# Exploring a minibinder's interface by side-chain replacement

The target is a pyridoxamine 5'-phosphate oxidase N-terminal domain-containing protein from an Acidimicrobiales bacterium.

Target sequence: MTLADERYVALTTFKKDGTPKPVPVWPVDAGDGRVGFITSSHTWKVKRMLNNANVQLQPSNARGQVKDGTEPVAGTAKVVNGATFEAMNKKVKKKYGYQLKIINFMHGIPGAKTGHANDRAVIITLDNG

Starting binder sequence: ENVMDRFLSLLSKYFKKYPNLRDFVAGLPSNIKDFLWDLSDLVVEYAEGKLSKKEFSKELKKHEKELKKFKGDPEGYEFLKLYYKAAKEVQ

Structure prediction before any mutation:
């Protein structure tokens, strides 16, 4: 089972002072052993990755709590838009279709109106691949 | 009708009385939200065919036993009971 096959991974990004900031993400296969996810360019994780592209991924639950017996995997993040974003977005919608239906029901129709829409993909090249 | 369509239909039925469901859910305590999303993941796994009906029923019974922990928050407890009821009825 690869990191891209996990339902959730904890993504650790780093502040300028080195402070680790783990958050859960929805991983998808980005090809060539890489891991992708989508996010908003307005989030702190994107700002941190643009400042320091070094990241860690580790299997987790929905809250970002890492799974026992697993180790973090280091990688290098590239924040992208355009065709690569659209390809990753399509994979996320396919993999997380049922979760998105529940989320949209619970948020009503205007969930997209109250938050910043996902407009970026992050492609992570793993150090071991 | 697939499992997810049945679930959403049941949620719509049971939560008609909530005039702004989004705001209600946003106001729930974090421990209740965590339980809500754990139940949601269980329904998703069942809808995806990753759990058999028997496995799903077994996991639901575990969650049912935990519902009573939330009686101290009557509004959240009622919400979780209805959500659990919808999850149980998709079988």
């Amino acid at each position: 089972m690869t990191l891209a096959d996990e339902r959730y991974v904890a993504l650790t990004t780093f502040k300028k002072d080195g402070t680790p900031k783990p958050v859960p993400v929805w991983p998808v296969d980005a090809g060539d052993g890489r891991v992708g996810f989508i996010t908003s360019s307005h989030t702190w994780k994107v700002k941190r990755m643009l400042n320091n592209a070094n990241v860690q991924l580790q299997p987790s639950n929905a809250r970002g709590q890492v799974k026992d017996g697993t180790e973090p995997v280091a990688g290098t993040a590239k924040v992208v838009n355009g065709a690569t974003f659209e390809a990753m977005n399509k994979k996320v919608k396919k993999k997380y279709g049922y979760q998105l239906k529940i989320i949209n029901f619970m948020h009503g129709i205007p969930g997209a109106k109250t938050g910043h829409a996902n407009d970026r993909a992050v492609i992570i090249t793993l150090d071991n691949g | 009708e697939n499992v997810m369509d049945r679930f959403l239909s049941l949620l719509s039925k049971y939560f008609k009385k909530y005039p702004n469901l989004r705001d209600f859910v946003a106001g729930l305590p974090s421990n209740i939200k965590d339980f809500l999303w754990d139940l949601s993941d269980l329904v998703v796994e069942y809808a995806e065919g990753k759990l058999s009906k028997k496995e799903f029923s077994k996991e639901l019974k575990k969650h049912e036993k935990e519902l009573k922990k939330f009686k101290g928050d009557p509004e959240g407890y009622e919400f979780l009971k209805l959500y659990y009821k919808a999850a149980k009825e998709v079988q």

Every structure and effect on binding here is a computer prediction, not a measurement.

## 1. L21R+L36M+E45R

What does L21R+L36M+E45R do in the binder's second and third helices? It is predicted to be damaging, so the starting design remains the reference, the best design so far.

Binder Leu21 and Leu36 both rest against target Met106, and neither replacement does. Arg21 keeps target Phe105 and hydrogen bonds to its backbone, while Arg45 finds no lasting partner. Lost hydrophobic cover for Met106 may outweigh the new bond.

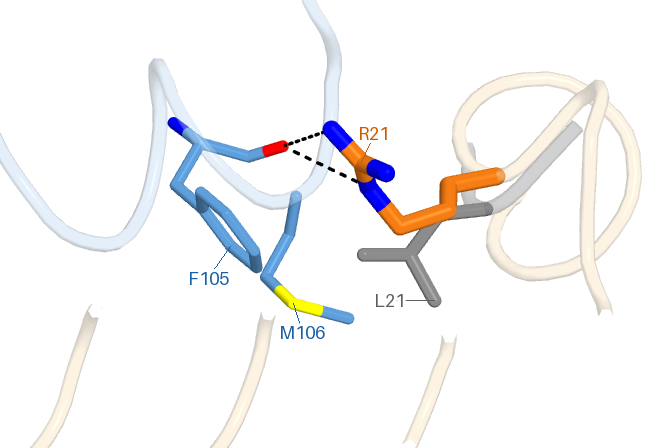
L21R beside target Phe105 and Met106, with the old side chain gray, the new one orange and target residues blue. These views use one predicted model apiece and draw its polar contacts as dashes; the description keeps to bonds found in a majority of the models.

## 2. D34N

Does removing a charge from helix 3 with D34N help? This variant is expected to be a stronger binder and becomes the reference.

Binder Asn34 still lies against target Arg63, but without the aspartate's salt bridge. A neutral amide appears sufficient here, although the contacts do not explain the gain.

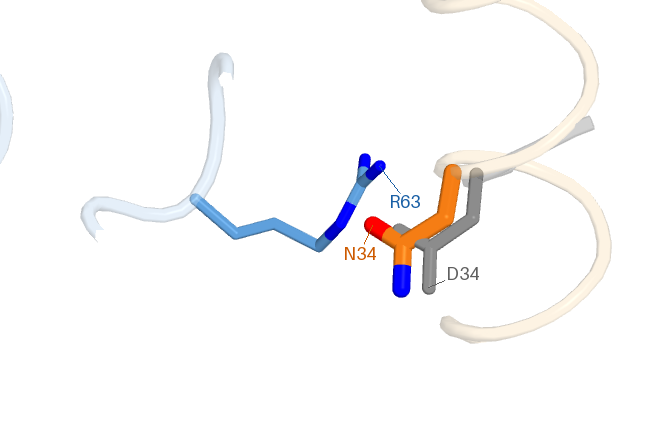
D34N next to target Arg63.

## 3. R22K+E45D

What if two side chains shrink but keep their charges, as in R22K+E45D? The pair is predicted to be tolerated, with no real gain, and is not kept.

Binder Lys22 touches target His107 as the arginine does. Asp45 preserves the reference's salt bridge to target Arg7, and binder Asp41 adds another. Similar chemistry seems to do a similar job.

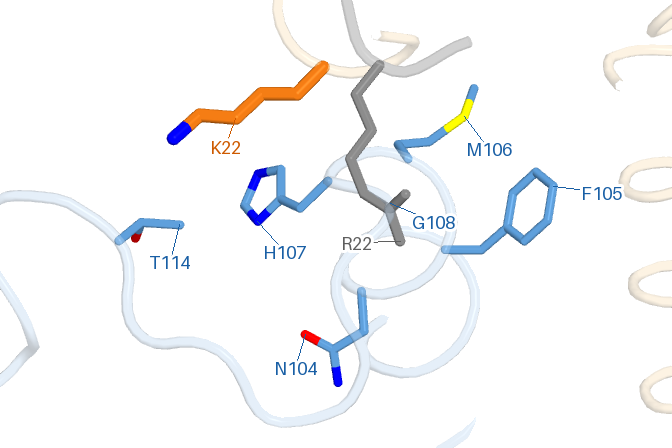
R22K near target Asn104, His107 and Gly108.

## 4. E45D

How does E45D fare alone? Predicted binding is about the same, and the reference stands.

Target Arg7 keeps its salt bridge to binder position 45, gains one to Asp41 and loses one to Glu48. The binder's acids appear simply to trade roles.

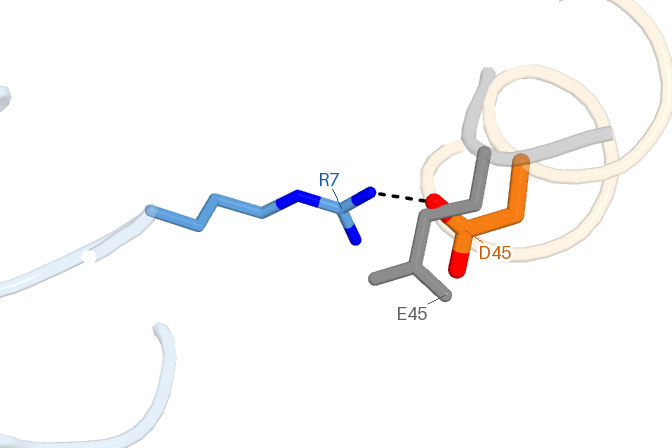
E45D with target Arg7.

## 5. D41N+A47L+E48I

Can helix 3 become less acidic and more hydrophobic through D41N+A47L+E48I? The variant is expected to be a much weaker binder and is dropped.

Binder Asn41 retains the hydrogen bond to target Tyr8, but Leu47 loses the alanine's contact with target Tyr98. The binder shifts, and its salt bridges from positions 45 and 48 to target Arg7 disappear. Poorer charge pairing and crowding at position 47 could both contribute.

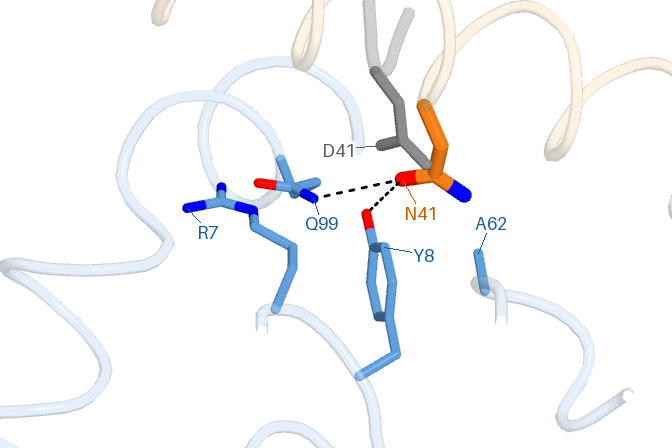
D41N among target Arg7, Tyr8, Ala62 and Gln99.

## 6. S9K+N34D+V90I

What happens when S9K+N34D+V90I restores the original aspartate alongside replacements in helices 1 and 5? The combination is predicted to be tolerated but no better, so the reference keeps Asn34.

Binder positions 9 and 90 have no stable target contact before or after. Asp34 touches target Arg63, this time without a salt bridge. The earlier preference for asparagine may depend on context or be offset by the other replacements.

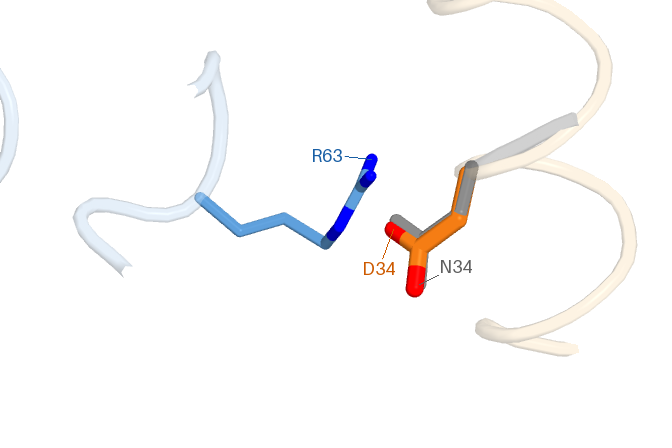
N34D beside target Arg63.

## 7. L11I+D38Q+Y83F

How does L11I+D38Q+Y83F, spread over three helices, perform? It is predicted to be severely damaging and is discarded.

In the reference, binder Leu11 meets target Phe105, Asp38 pairs with target Arg63, and Tyr83 meets target Met106. The variant cannot be placed reliably on the target, so its contacts are unknown. Losing the charge at position 38 is one possible cause.

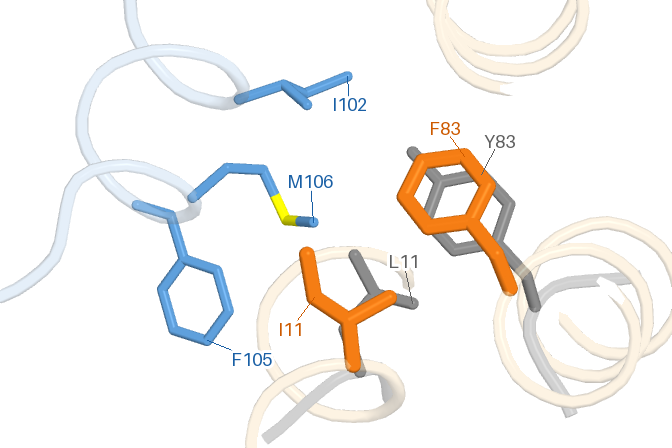
Y83F and L11I with target Ile102, Phe105 and Met106.

## 8. L8I+R22M+S40Y

Would L8I+R22M+S40Y suit the first three helices? Much weaker binding is predicted, and the reference is unchanged.

Binder Leu8 normally lies against target Lys101, Ile102 and Phe105, with Arg22 on His107 and Ser40 on Ile102. No trustworthy arrangement emerges for the variant. Tyrosine may be too large for the serine's space, or isoleucine's branching may fit poorly.

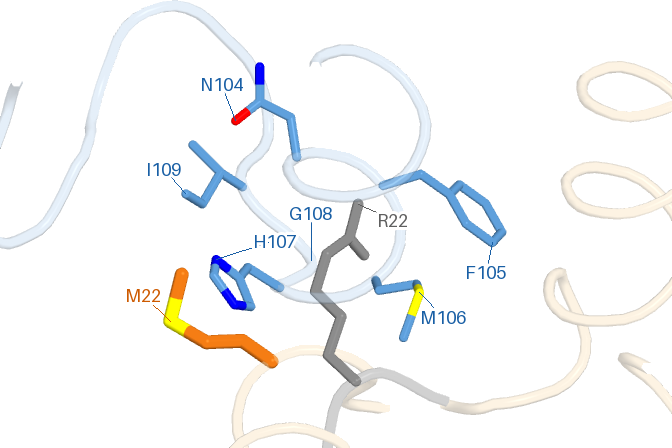
R22M near target Met106, His107 and Gly108.

## 9. F7W+S12I+K50H

What comes of F7W+S12I+K50H, in helix 1 and the loop after helix 3? This set is predicted to be highly damaging and is left behind.

Replacing binder Lys50 could ease repulsion from target Arg7. However, binder Phe7 and Ser12 already touch target Ile102 and Phe105, respectively, and larger residues may not fit. The modelled complex is too uncertain to tell.

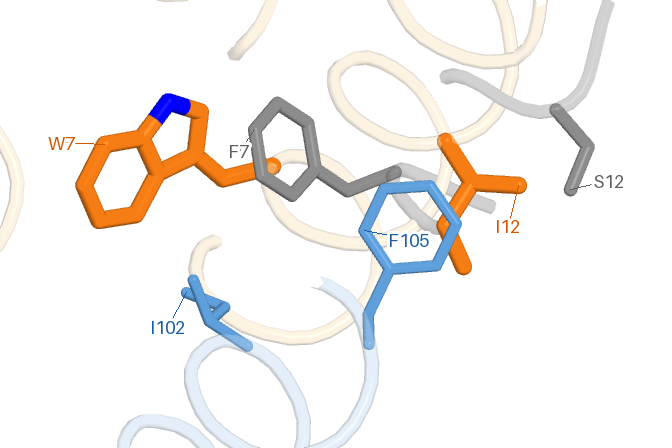
S12I and F7W beside target Ile102 and Phe105.

## 10. N2V+L8I+D41I

Are the branched hydrophobic residues of N2V+L8I+D41I useful? The variant is expected to bind far more weakly and is rejected.

Binder Asn2 only grazes target Tyr98, whereas Asp41 hydrogen bonds to target Tyr8, which an isoleucine side chain cannot do. L8I is also suspect, since both variants carrying it lack a dependable binding geometry, but it is never tested alone.

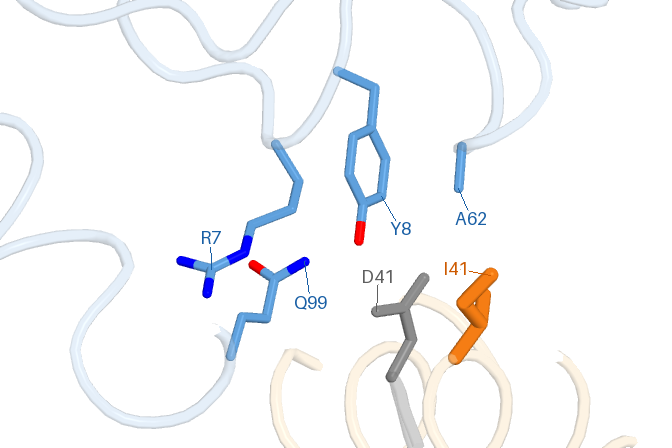
D41I among target Arg7, Tyr8, Ala62 and Gln99.

## 11. F79Y+Y83F

Does it matter if F79Y+Y83F moves a hydroxyl between two rings on helix 5? The swap is predicted to be damaging and is not adopted.

Both original binder rings contact target Met106. Phe83 still does, but Tyr79 hardly reaches it, and binder Leu8 and Trp37 lose target Phe105 and Ile102, respectively. A new hydrogen bond from Trp37 to target Tyr8 apparently cannot repay the looser packing.

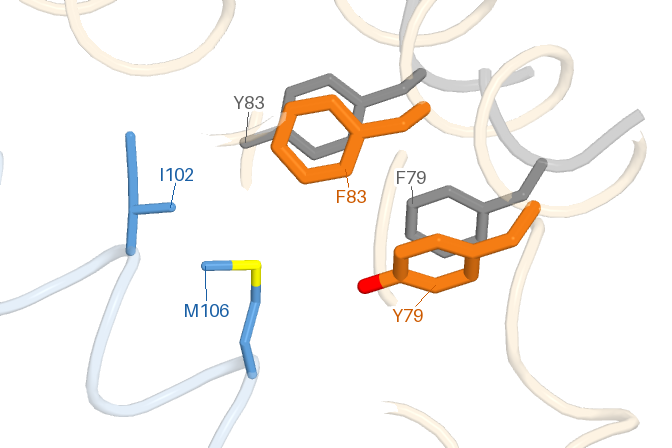
Y83F and F79Y with target Ile102 and Met106.

## 12. V44G+E45N+A47S

How does helix 3 respond to V44G+E45N+A47S? A much weaker binder is expected, so the reference holds.

Binder Val44 covers target Tyr98 and Gln99, while glycine merely brushes Tyr98. Ser47 loses that ring, and Asn45 gives up the salt bridge to target Arg7. These losses probably add up, and glycine may also destabilize the helix.

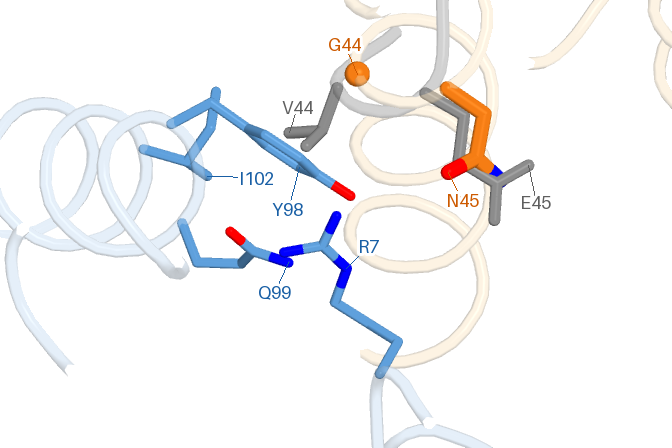
V44G and E45N near target Arg7, Tyr98 and Gln99.

## 13. R22K+D38N

What is the effect of the conservative pair R22K+D38N? It is predicted to be very damaging and is set aside.

Binder Lys22 keeps target His107 and adds a backbone hydrogen bond with Met106, although binder Val25 and Phe79 lose that methionine. Asn38 loses the salt bridge to target Arg63. Since R22K is tolerated in variant 3, D38N is the likelier cause.

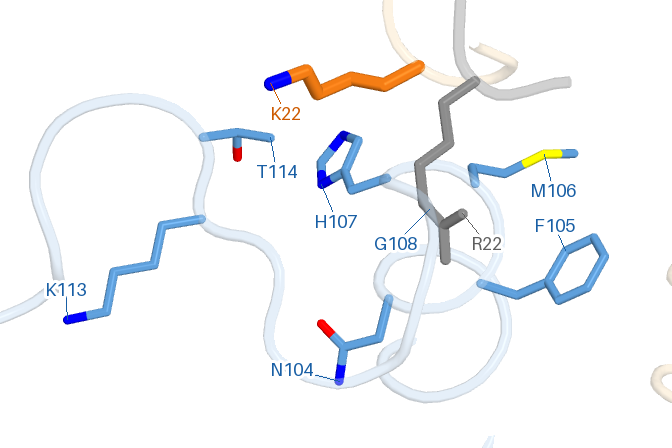
R22K beside target Met106 and His107.

## 14. N2Q+M4F+V25D

Can the binder's N-terminal portion take N2Q+M4F+V25D? Predicted binding falls sharply, and none of these replacements is kept.

In the reference, binder Met4 sits against target Tyr98 and Ile102, Val25 meets target Met106, and Asn2 is peripheral. The variant's placement is unreliable. A charge beside methionine, or a rigid ring replacing a flexible chain, could disrupt this hydrophobic surface.

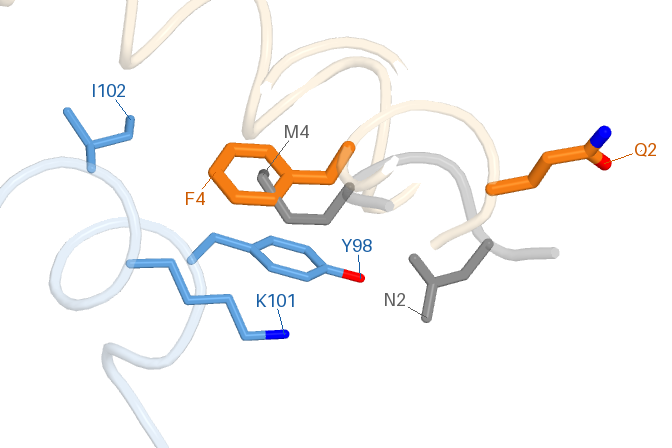
M4F and N2Q with target Tyr98, Lys101 and Ile102.

## 15. F7Y+A47G

What about adding a hydroxyl and removing a methyl with F7Y+A47G? The pair is predicted to be strongly damaging, leaving the reference in place.

Binder Tyr7 keeps the phenylalanine's contact with target Ile102, but binder Trp37 loses its own, and Gly47 no longer reaches target Tyr98. Burying a polar group and loosening helix 3 are both plausible costs.

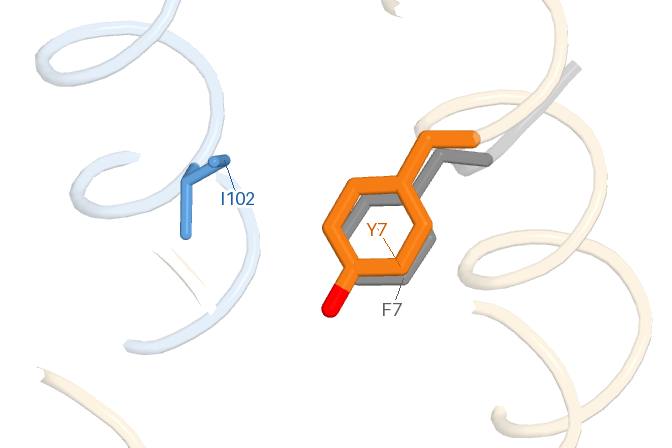
F7Y next to target Ile102.

## 16. E45D+H63F

Does E45D behave differently with a helix 4 partner, in E45D+H63F? The combination is predicted to be advantageous and becomes the reference.

The salt bridges around target Arg7 rearrange as in variant 4, and binder Asn34 gains a hydrogen bond to target Arg63. Because E45D alone is neutral, H63F appears to make the difference, by itself or together with Asp45. Neither residue at binder position 63 steadily touches the target, so the effect may come through the binder's own packing.

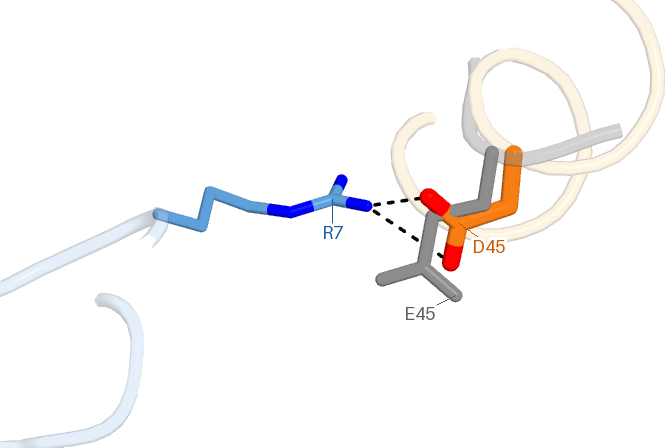
E45D beside target Arg7.

## 17. L21M+R22E+F79I

How do helices 2 and 5 take L21M+R22E+F79I? This variant is expected to be a far weaker binder and is not carried forward.

Binder Met21 loses target Phe105 and scarcely meets Met106, while Ile79 loses an already faint contact with that methionine. Glu22 still touches target His107 but reverses the charge. Thinner packing, as in variant 1, may be part of the cost.

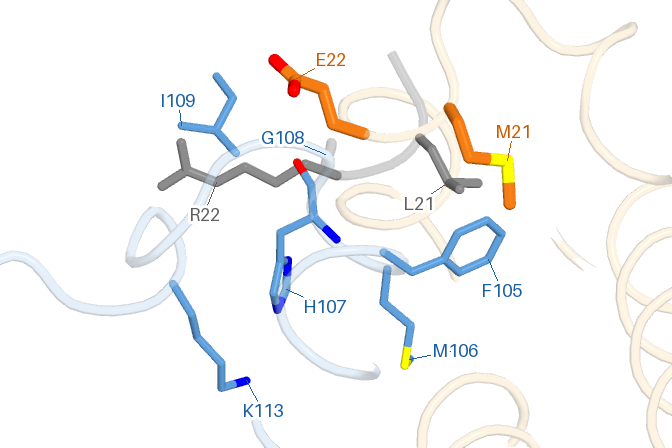
R22E and L21M near target Phe105, Met106, His107 and Lys113.

## 18. S12A+R22K+L36Q

What does S12A+R22K+L36Q bring to the first three helices? It is predicted to be advantageous, and all three replacements enter the reference.

Binder Ala12 keeps the serine's contact with target Phe105. Lys22 lies along target His107 and Gly108 and hydrogen bonds to the backbone of Asn104. Where Leu36 has no lasting contact in the previous reference, Gln36 hydrogen bonds to His107. Binder Asp23 also pairs with target Lys113, and Trp37 bonds to target Tyr8. This polar network may explain the gain, though no single replacement can be credited.

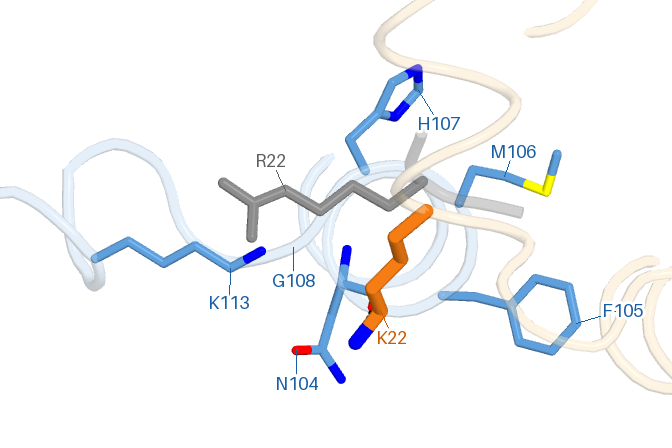
R22K among target Asn104, His107, Gly108 and Lys113.

## What the predictions favor

The best design overall carries S12A+R22K+D34N+L36Q+E45D+H63F. Its interface is modelled with confidence, and it is expected to be a much stronger binder than the starting design.

Final binder sequence: ENVMDRFLSLLAKYFKKYPNLKDFVAGLPSNIKNFQWDLSDLVVDYAEGKLSKKEFSKELKKFEKELKKFKGDPEGYEFLKLYYKAAKEVQ

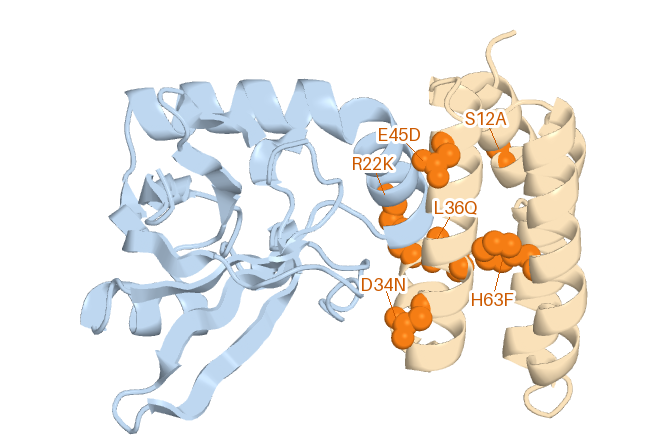
The final complex, with the target pale blue, the binder pale orange and side chains that differ from the start as orange spheres.

Most replacements come in groups, so preferences at single positions are inferences. Above all, the predictions favor closely fitted hydrophobic cover for target Tyr98, Ile102, Phe105 and Met106. The binder supplies it with aliphatic Met4, Leu8, Leu11, Leu21 and Val44, aromatic Phe7, Trp37, Phe79 and Tyr83, and small residues at positions 12 and 47.

Around that core, they favor an acid at binder position 38 for target Arg63, and acids at 41, 45 and 48 for target Arg7, with Asp41 also bonding to target Tyr8. Neutral amides suit binder positions 34 and 36, and a basic residue suits position 22. Phenylalanine at binder position 63 appears to help from outside the interface.

The predictions disfavor combinations that strip those acids, put glycine in helix 3, or add bulk, different branching or polarity to the hydrophobic core. An extra hydrogen bond does not reliably make up for lost packing.